# A nanobody against an SsgA family regulator

The target is an SsgA family sporulation/cell division regulator from Microbispora: MIRYTSTPVTMWPGDLDAPAVPITARLHYDASDPYAVLLAFPGPSGTCTDGISWMFARALLFDGMDKPSGDCDIRIEPAEDEDWITFILHPLVEGAGLALHAPRETLARFLARTFEAVPMGGEASRIDWAAELAAVLGGAA

The starting binder is a nanobody, numbered sequentially along its chain: EVQLVESGGGLVQAGESLRLSCAASGSISSASSVGWYRQPPGKQREGVAAILVGDIPVYAESVKGRFAISKANAKNTVYLQMNSLRPEDTAVYYCKVGKNRTEYWGQGTQVTVSS

Predicted starting complex, target first:
């Protein structure tokens, strides 16, 4: 059973007409946290251990592949060139969001792998409710 | 601008099959996605099946192995083959196409499965 999937995704900051130096980020999905996707960026060391990450709904990525989707923290939408998906990330400091563009095909393949692990609507079945209830109740039973 | 018209719904017995069709007014070969959703009585609309870019099908857990999504680009039509139908599959089924940074939805077709 596939539990975890991770893929590199090359992203281009700024305007696609005049792209800057690309960044290699990583997408992560863990079936034990079935609603969420993690987008991780490398830090100063060149690894993601000291970088920044955004956690957001898998459904947000899925919806964002077709139409502008998201909230104040992160928006995902097709670019004018629909081979590209734009991520608009808002850091904690007030200001203009950071636009990053990723290839649609890479994101679609990632989503397909996550749906092989946990199908649409199957997310709740992957949560160990007995363990969750035991932790909340703290009981002898 | 894409207009979608679903057909093929109806009343069937449990265990039987139906094939839904969704005719699009424009090309679907360039669509970012095509899919089927359903709204059971008294419940929220839920995803059933979709074809992502690269012709990759994905399914809801409740229908995997029983339903098959397909598309015929030359006919601008999306299909949903529904086998081994159960009463819980009773719903209004909607076609969706993602294109031009927009989602287009059909009017829906009723599927009712009696026990």
């Amino acid at each position: 059973m596939i539990r975890y999937t991770s893929t590199p995704v090359t992203m281009w900051p700024g305007d696609l007409d005049a792209p800057a130096v690309p960044i290699t980020a990583r997408l992560h999905y863990d079936a034990s946290d079935p609603y969420a996707v993690l987008l991780a960026f490398p830090g100063p060391s060149g690894t993601c251990t000291d970088g920044i990450s955004w956690m957001f709904a898998r459904a947000l990525l899925f919806d964002g592949m077709d139409k502008p989707s998201g909230d104040c923290d992160i928006r995902i939408e097709p670019a004018e060139d629909e081979d590209w998906i734009t991520f608009i990330l808002h850091p904690l400091v007030e200001g203009a969001g950071l636009a990053l563009h990723a290839p649609r095909e890479t994101l679609a393949r990632f989503l397909a792998r996550t749906f092989e692990a946990v199908p649409m609507g199957g997310e709740a079945s992957r949560i160990d409710w007995a363990a969750e209830l035991a932790a909340v109740l703290g009981g002898a039973a | 601008e894409v207009q979608l018209v679903e057909s093929g719904g109806g009343l069937v017995q449990a265990g039987e099959s139906l094939r839904l069709s969704c005719a699009a007014s424009g090309s679907i070969s360039s669509a970012s996605s095509v899919g089927w959703y359903r709204q059971p009585p008294g419940k929220q609309r839920e995803g059933v099946a979709a074809i992502l870019v690269g012709d990759i099908p994905v399914y809801a857990e409740s229908v995997k192995g029983r339903f098959a999504i397909s598309k015929a680009n030359a006919k601008n039509t999306v299909y949903l083959q529904m086998n081994s139908l159960r009463p819980e599959d009773t719903a209004v089924y909607y076609c969706k196409v993602g294109k031009n940074r927009t989602e287009y939805w059909g009017q829906g077709t009723q599927v009712t499965v009696s026990s």

The site includes a helical face bearing the target's Phe62, Arg104, Ala112 and Phe115, the nearby Met120 loop, and acidic groups at Asp66, Glu77 and Glu82. All structures and mutation effects here are inferred by computer prediction, with nothing measured. Each round mutates the current lead, the best design so far.

## CDR2 and CDR3 contacts

Does V53A help or harm binding? It is predicted to help, and becomes the current lead. In CDR2, alanine rests against the target's Arg104 as valine did. The binder's Leu52 now reaches target Ala112, though its Tyr59 loses a backbone hydrogen bond to target Met120. A smaller side chain may let the loop settle closer.

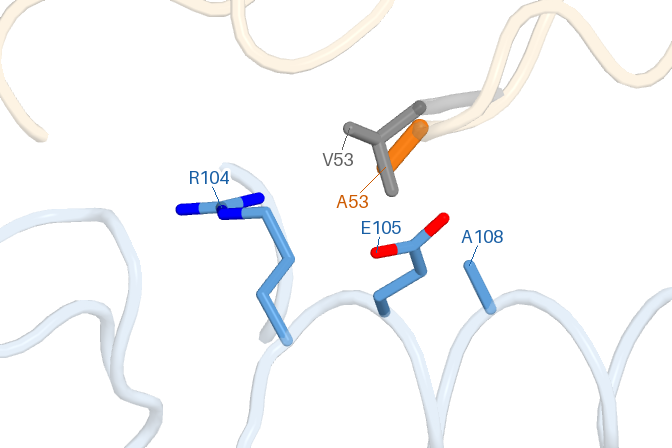
V53A near target Arg104, Glu105 and Ala108, with the old side chain gray, the new orange and target residues blue. Throughout, dashed lines are the polar contacts of just the one model drawn; the text follows the consensus of the predictions, so the two can differ.

Are A53G and T102N together enhancing, neutral or detrimental? Detrimental, by prediction. Glycine only grazes the target's Arg104, and Asn102 in CDR3 lacks threonine's backbone hydrogen bond to target Asp66. Either loss could be responsible.

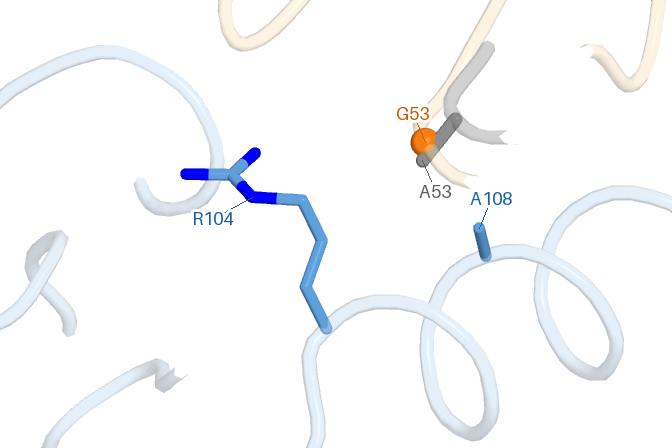
A53G beside target Arg104 and Ala108.

Do N100G and E103D bring a gain in affinity? No, predicted affinity drops sharply. Within CDR3, position 100 loses its backbone hydrogen bond to the target's Glu82, while the shorter Asp103 preserves the salt bridge to target Lys67. This round cannot separate their effects.

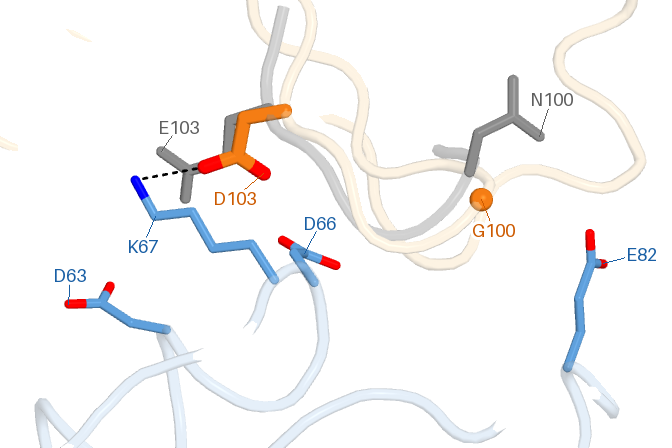
N100G and E103D with target Asp63, Asp66, Lys67 and Glu82.

## Along the Arg104 helix

What is the likely effect of S32E? Likely a loss in binding. This CDR1 position trades a hydrogen bond to the target's Asp66 for a salt bridge to Arg104, and the binder's Asn100 lets go of target Glu82. Another negative charge may sit poorly among the nearby acids, even with a partner.

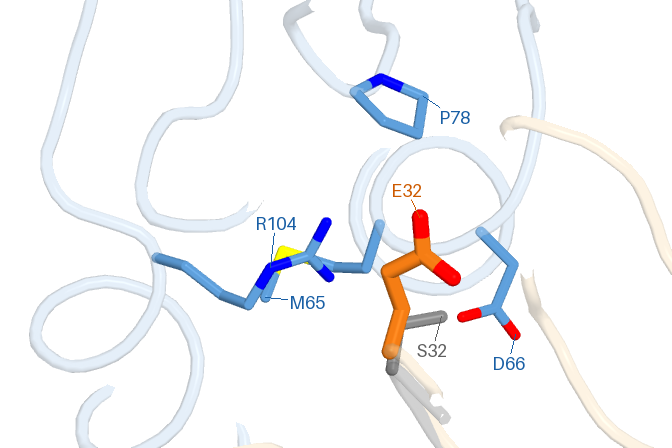
S32E among target Met65, Asp66, Pro78 and Arg104.

Does the nanobody bind better with G54H and I56D in CDR2? No, it is predicted to bind far worse. Histidine gains a hydrogen bond to the target's Glu105, but aspartate gives up isoleucine's packing against target Arg109 and Ala112, and the pose shifts. Replacing a greasy contact with a charge is a plausible cause, though neither mutation is tested alone.

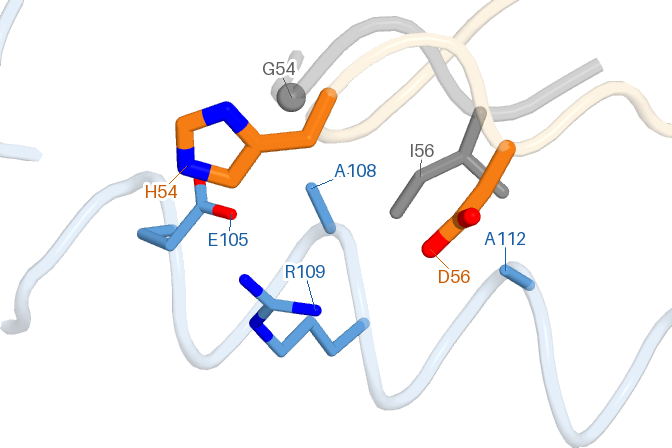
G54H and I56D facing target Glu105, Ala108, Arg109 and Ala112.

## Around Asp66, Glu77 and Glu82

Would you expect K96Y to bind more tightly or more loosely than the current lead? Much more loosely, in the prediction, with no reliable pose. This CDR3 lysine forms a salt bridge with the target's Asp66, which a bulky, neutral tyrosine cannot reproduce.

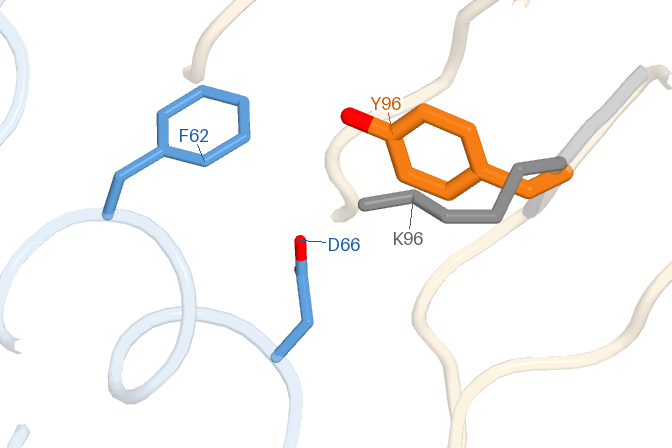
K96Y near target Phe62 and Asp66.

Does N100G alone help or harm? It greatly harms predicted binding, even without E103D. The backbone hydrogen bond to the target's Glu82 survives this time, but the one between binder Thr102 and target Asp66 disappears. Glycine's flexibility may unsettle CDR3.

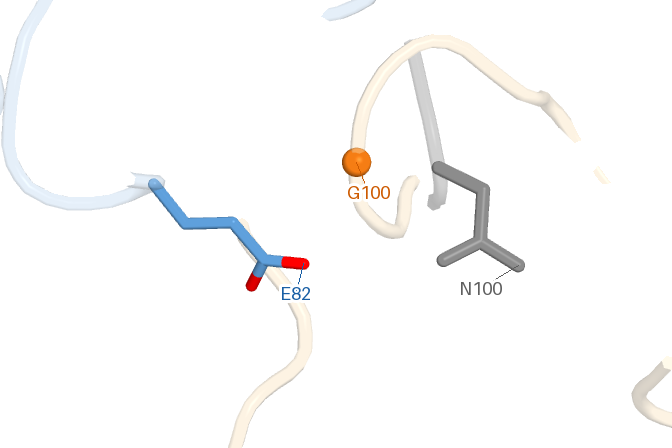
N100G beside target Glu82.

How would you classify R101F? As strongly detrimental to computed affinity, leaving no dependable pose. This CDR3 arginine makes a salt bridge with the target's Glu77, lies against Pro78 and hydrogen bonds to its backbone, and bonds through its own backbone to Glu82. Phenylalanine offers bulk without the charge or side-chain donors.

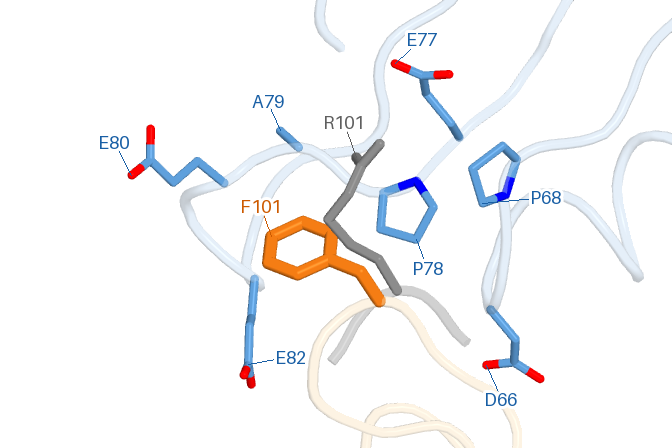
R101F with target Glu77, Pro78, Glu82 and their neighbors.

Is R101V a gain-of-affinity mutation? No, predicted affinity falls steeply and the pose is again uncertain. Short, nonpolar valine cannot replace arginine's link to the target's Glu77.

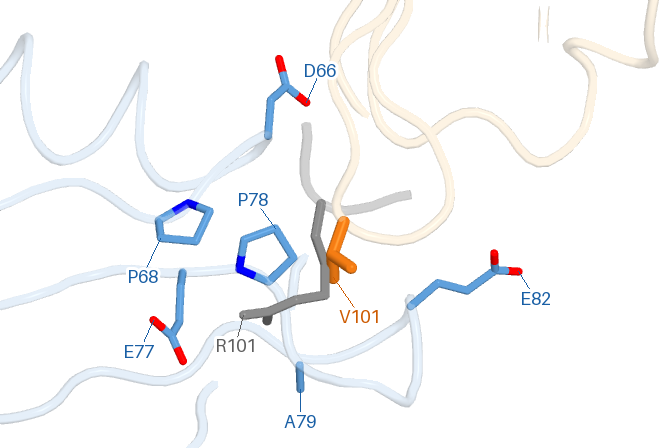
R101V with target Glu77, Pro78, Glu82 and surrounding residues.

What is S33L likely to do? It likely causes a large loss in binding, and no convincing pose emerges. The CDR1 serine hydrogen bonds to the target's Asp66. Leucine removes that hydroxyl and may crowd the acid.

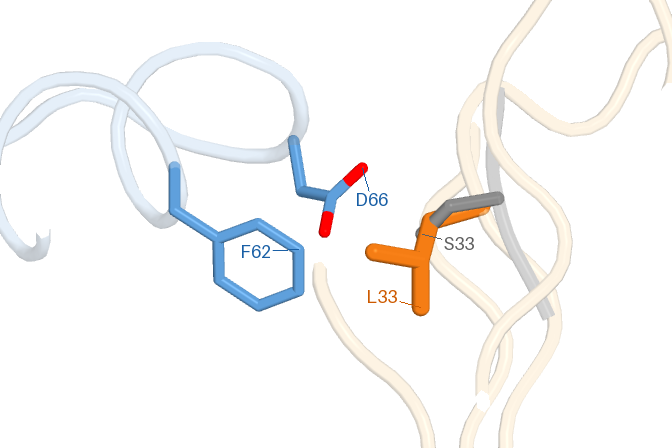
S33L near target Phe62 and Asp66.

Does the nanobody bind better with R101K? No, worse, according to the prediction. Lysine still touches the target's Pro78, but pairs with Glu80 instead of Glu77 and loses arginine's hydrogen bonds. The loss is milder than with phenylalanine or valine, suggesting that charge helps but arginine's broad, multi-donor tip adds more.

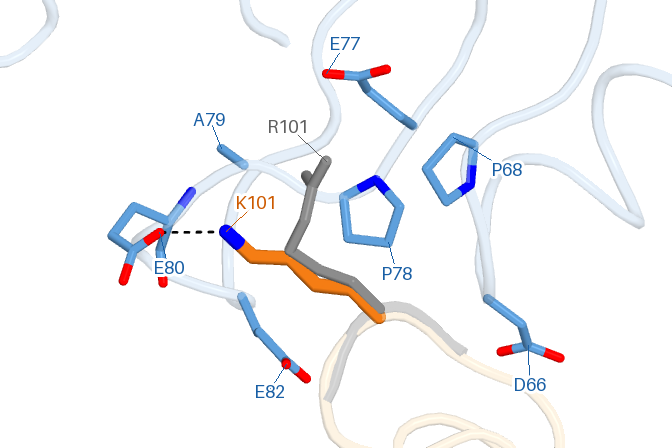
R101K among target Glu77, Pro78, Ala79, Glu80 and Glu82.

Would the S32N variant hold the target more tightly or more loosely? More tightly, as modelled, so it joins V53A in the current lead. Asparagine exchanges serine's hydrogen bond to the target's Asp66 for one to Glu82, and leans on Arg104. The backbone bond between binder Tyr59 and target Met120 also returns. Unlike glutamate, a neutral amide can donate to an acid, which may explain their different outcomes.

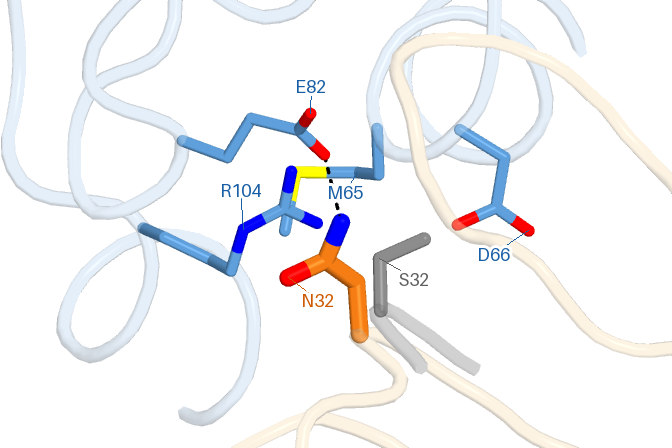
S32N among target Met65, Asp66, Glu82 and Arg104.

Do K99H and R101A in CDR3 help or harm? They are predicted to harm binding badly. Position 99 only brushes the target's Glu82, before and after. Alanine keeps contact with target Pro78 and the backbone bond to Glu82, but loses the Glu77 salt bridge. Earlier rounds make arginine's removal the likelier cause.

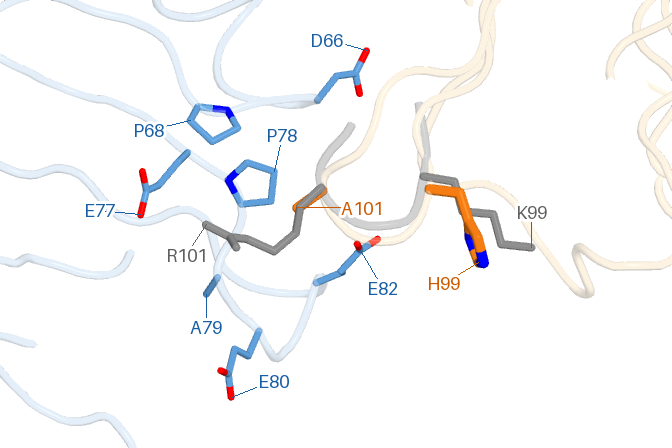
K99H and R101A near target Glu77, Pro78 and Glu82.

Are K99L and R101V enhancing, neutral or detrimental? Severely detrimental, by prediction, with no trustworthy pose. Two positive charges vanish beside the target's Glu77 and Glu82. R101V alone already fared this way, so we learn little about leucine.

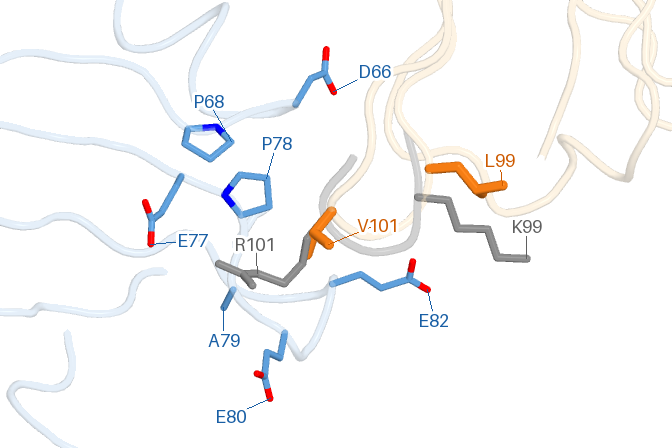
K99L and R101V near target Glu77, Pro78 and Glu82.

## The Phe62 and Met120 surface and its surroundings

Does V58I in CDR2 raise affinity? No, predicted affinity is about the same, and the current lead keeps valine. Isoleucine adds the target's Phe62 and Met120 to valine's contacts with Ala112 and Phe115. The contacts do not explain why this brings no gain.

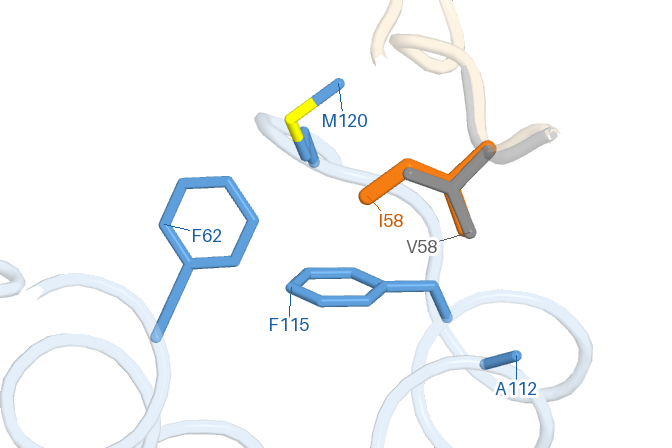
V58I against target Phe62, Ala112, Phe115 and Met120.

What is the likely effect of Y59N with R101S? Likely a large loss in binding. CDR2 position 59 loses its backbone hydrogen bond to the target's Met120, and serine merely skims the area arginine gripped. This fits the other arginine replacements, though Y59N may contribute.

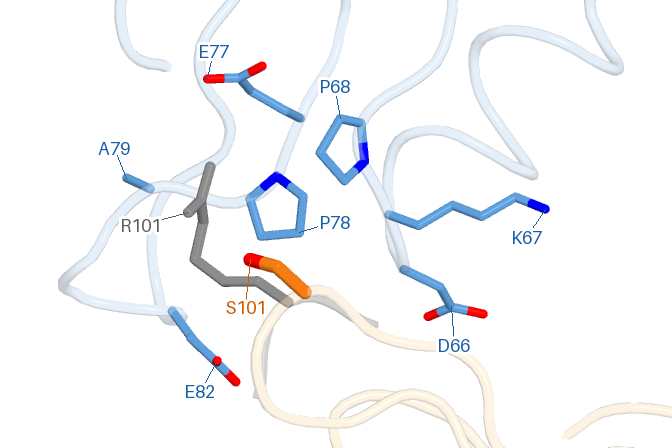
R101S with target Glu77, Pro78, Glu82 and nearby residues.

Does the nanobody bind better with A50I and L52I in CDR2? Yes, it is predicted to, and both enter the current lead. Where alanine hardly reached the target's Phe62, Ile50 presses against both Phe62 and Met120. Ile52 keeps leucine's contact with Phe62 and adds target Ala108. The pair probably fills this hydrophobic surface more snugly, but neither can be credited alone.

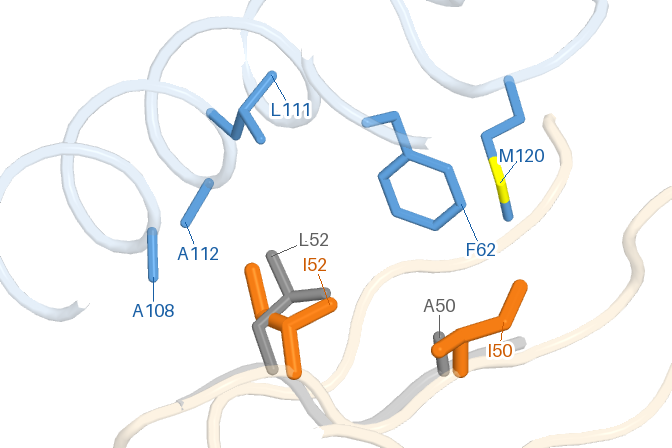
A50I and L52I against target Phe62, Ala108, Leu111, Ala112 and Met120.

Would Y59W with G98I bind more tightly or more loosely? Far more loosely, the prediction says. Trp59 restores a backbone hydrogen bond to the target's Met120 that the current lead lacks, and Ile98 in CDR3 moves against target Asp66. Yet the binder's Ser33 and Thr102 lose their bonds to Asp66, and its Arg101 loses target Glu77. Crowding by isoleucine could explain this, although the mutations are not separated.

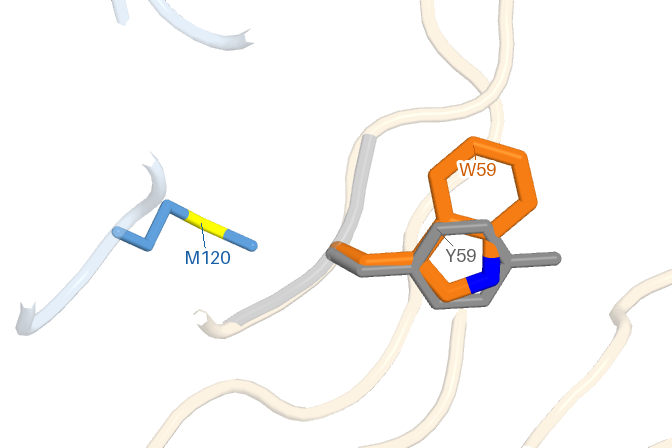
Y59W beside target Met120.

## What the target wants

The best design carries S32N, A50I, L52I and V53A, and is predicted to bind far better than the start, with a confident interface: EVQLVESGGGLVQAGESLRLSCAASGSISSANSVGWYRQPPGKQREGVAIIIAGDIPVYAESVKGRFAISKANAKNTVYLQMNSLRPEDTAVYYCKVGKNRTEYWGQGTQVTVSS

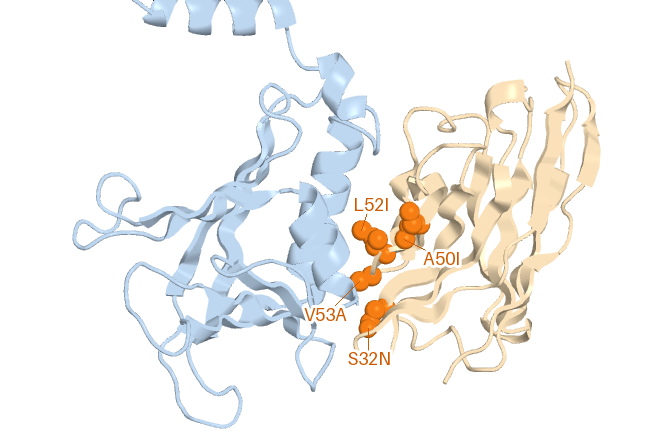
The final complex, with the target pale blue, the binder pale orange and side chains that differ from the start as orange spheres.

The predictions favor positive charges and hydrogen bond donors facing the target's acids. Keep the binder's Arg101 for target Glu77 and Pro78, and its Lys96 and Ser33 for target Asp66. Asparagine suits binder positions 32 and 100, both near target Glu82.

On the helical face, they favor aliphatic side chains: isoleucines at binder positions 50 and 52 over target Phe62, a small alanine at 53 against target Arg104, Ile56 against target Arg109 and Ala112, and valine or isoleucine at 58 against target Phe115. The binder's Glu61 and Glu103 retain salt bridges to target Arg126 and Lys67, though neither is tested alone.

They disfavor replacing Arg101, even with lysine, putting glycine at binder position 100 or glutamate at 32, and bringing bulky, uncharged side chains up to the target's Asp66. A new contact seems worthwhile only if the surrounding polar network holds.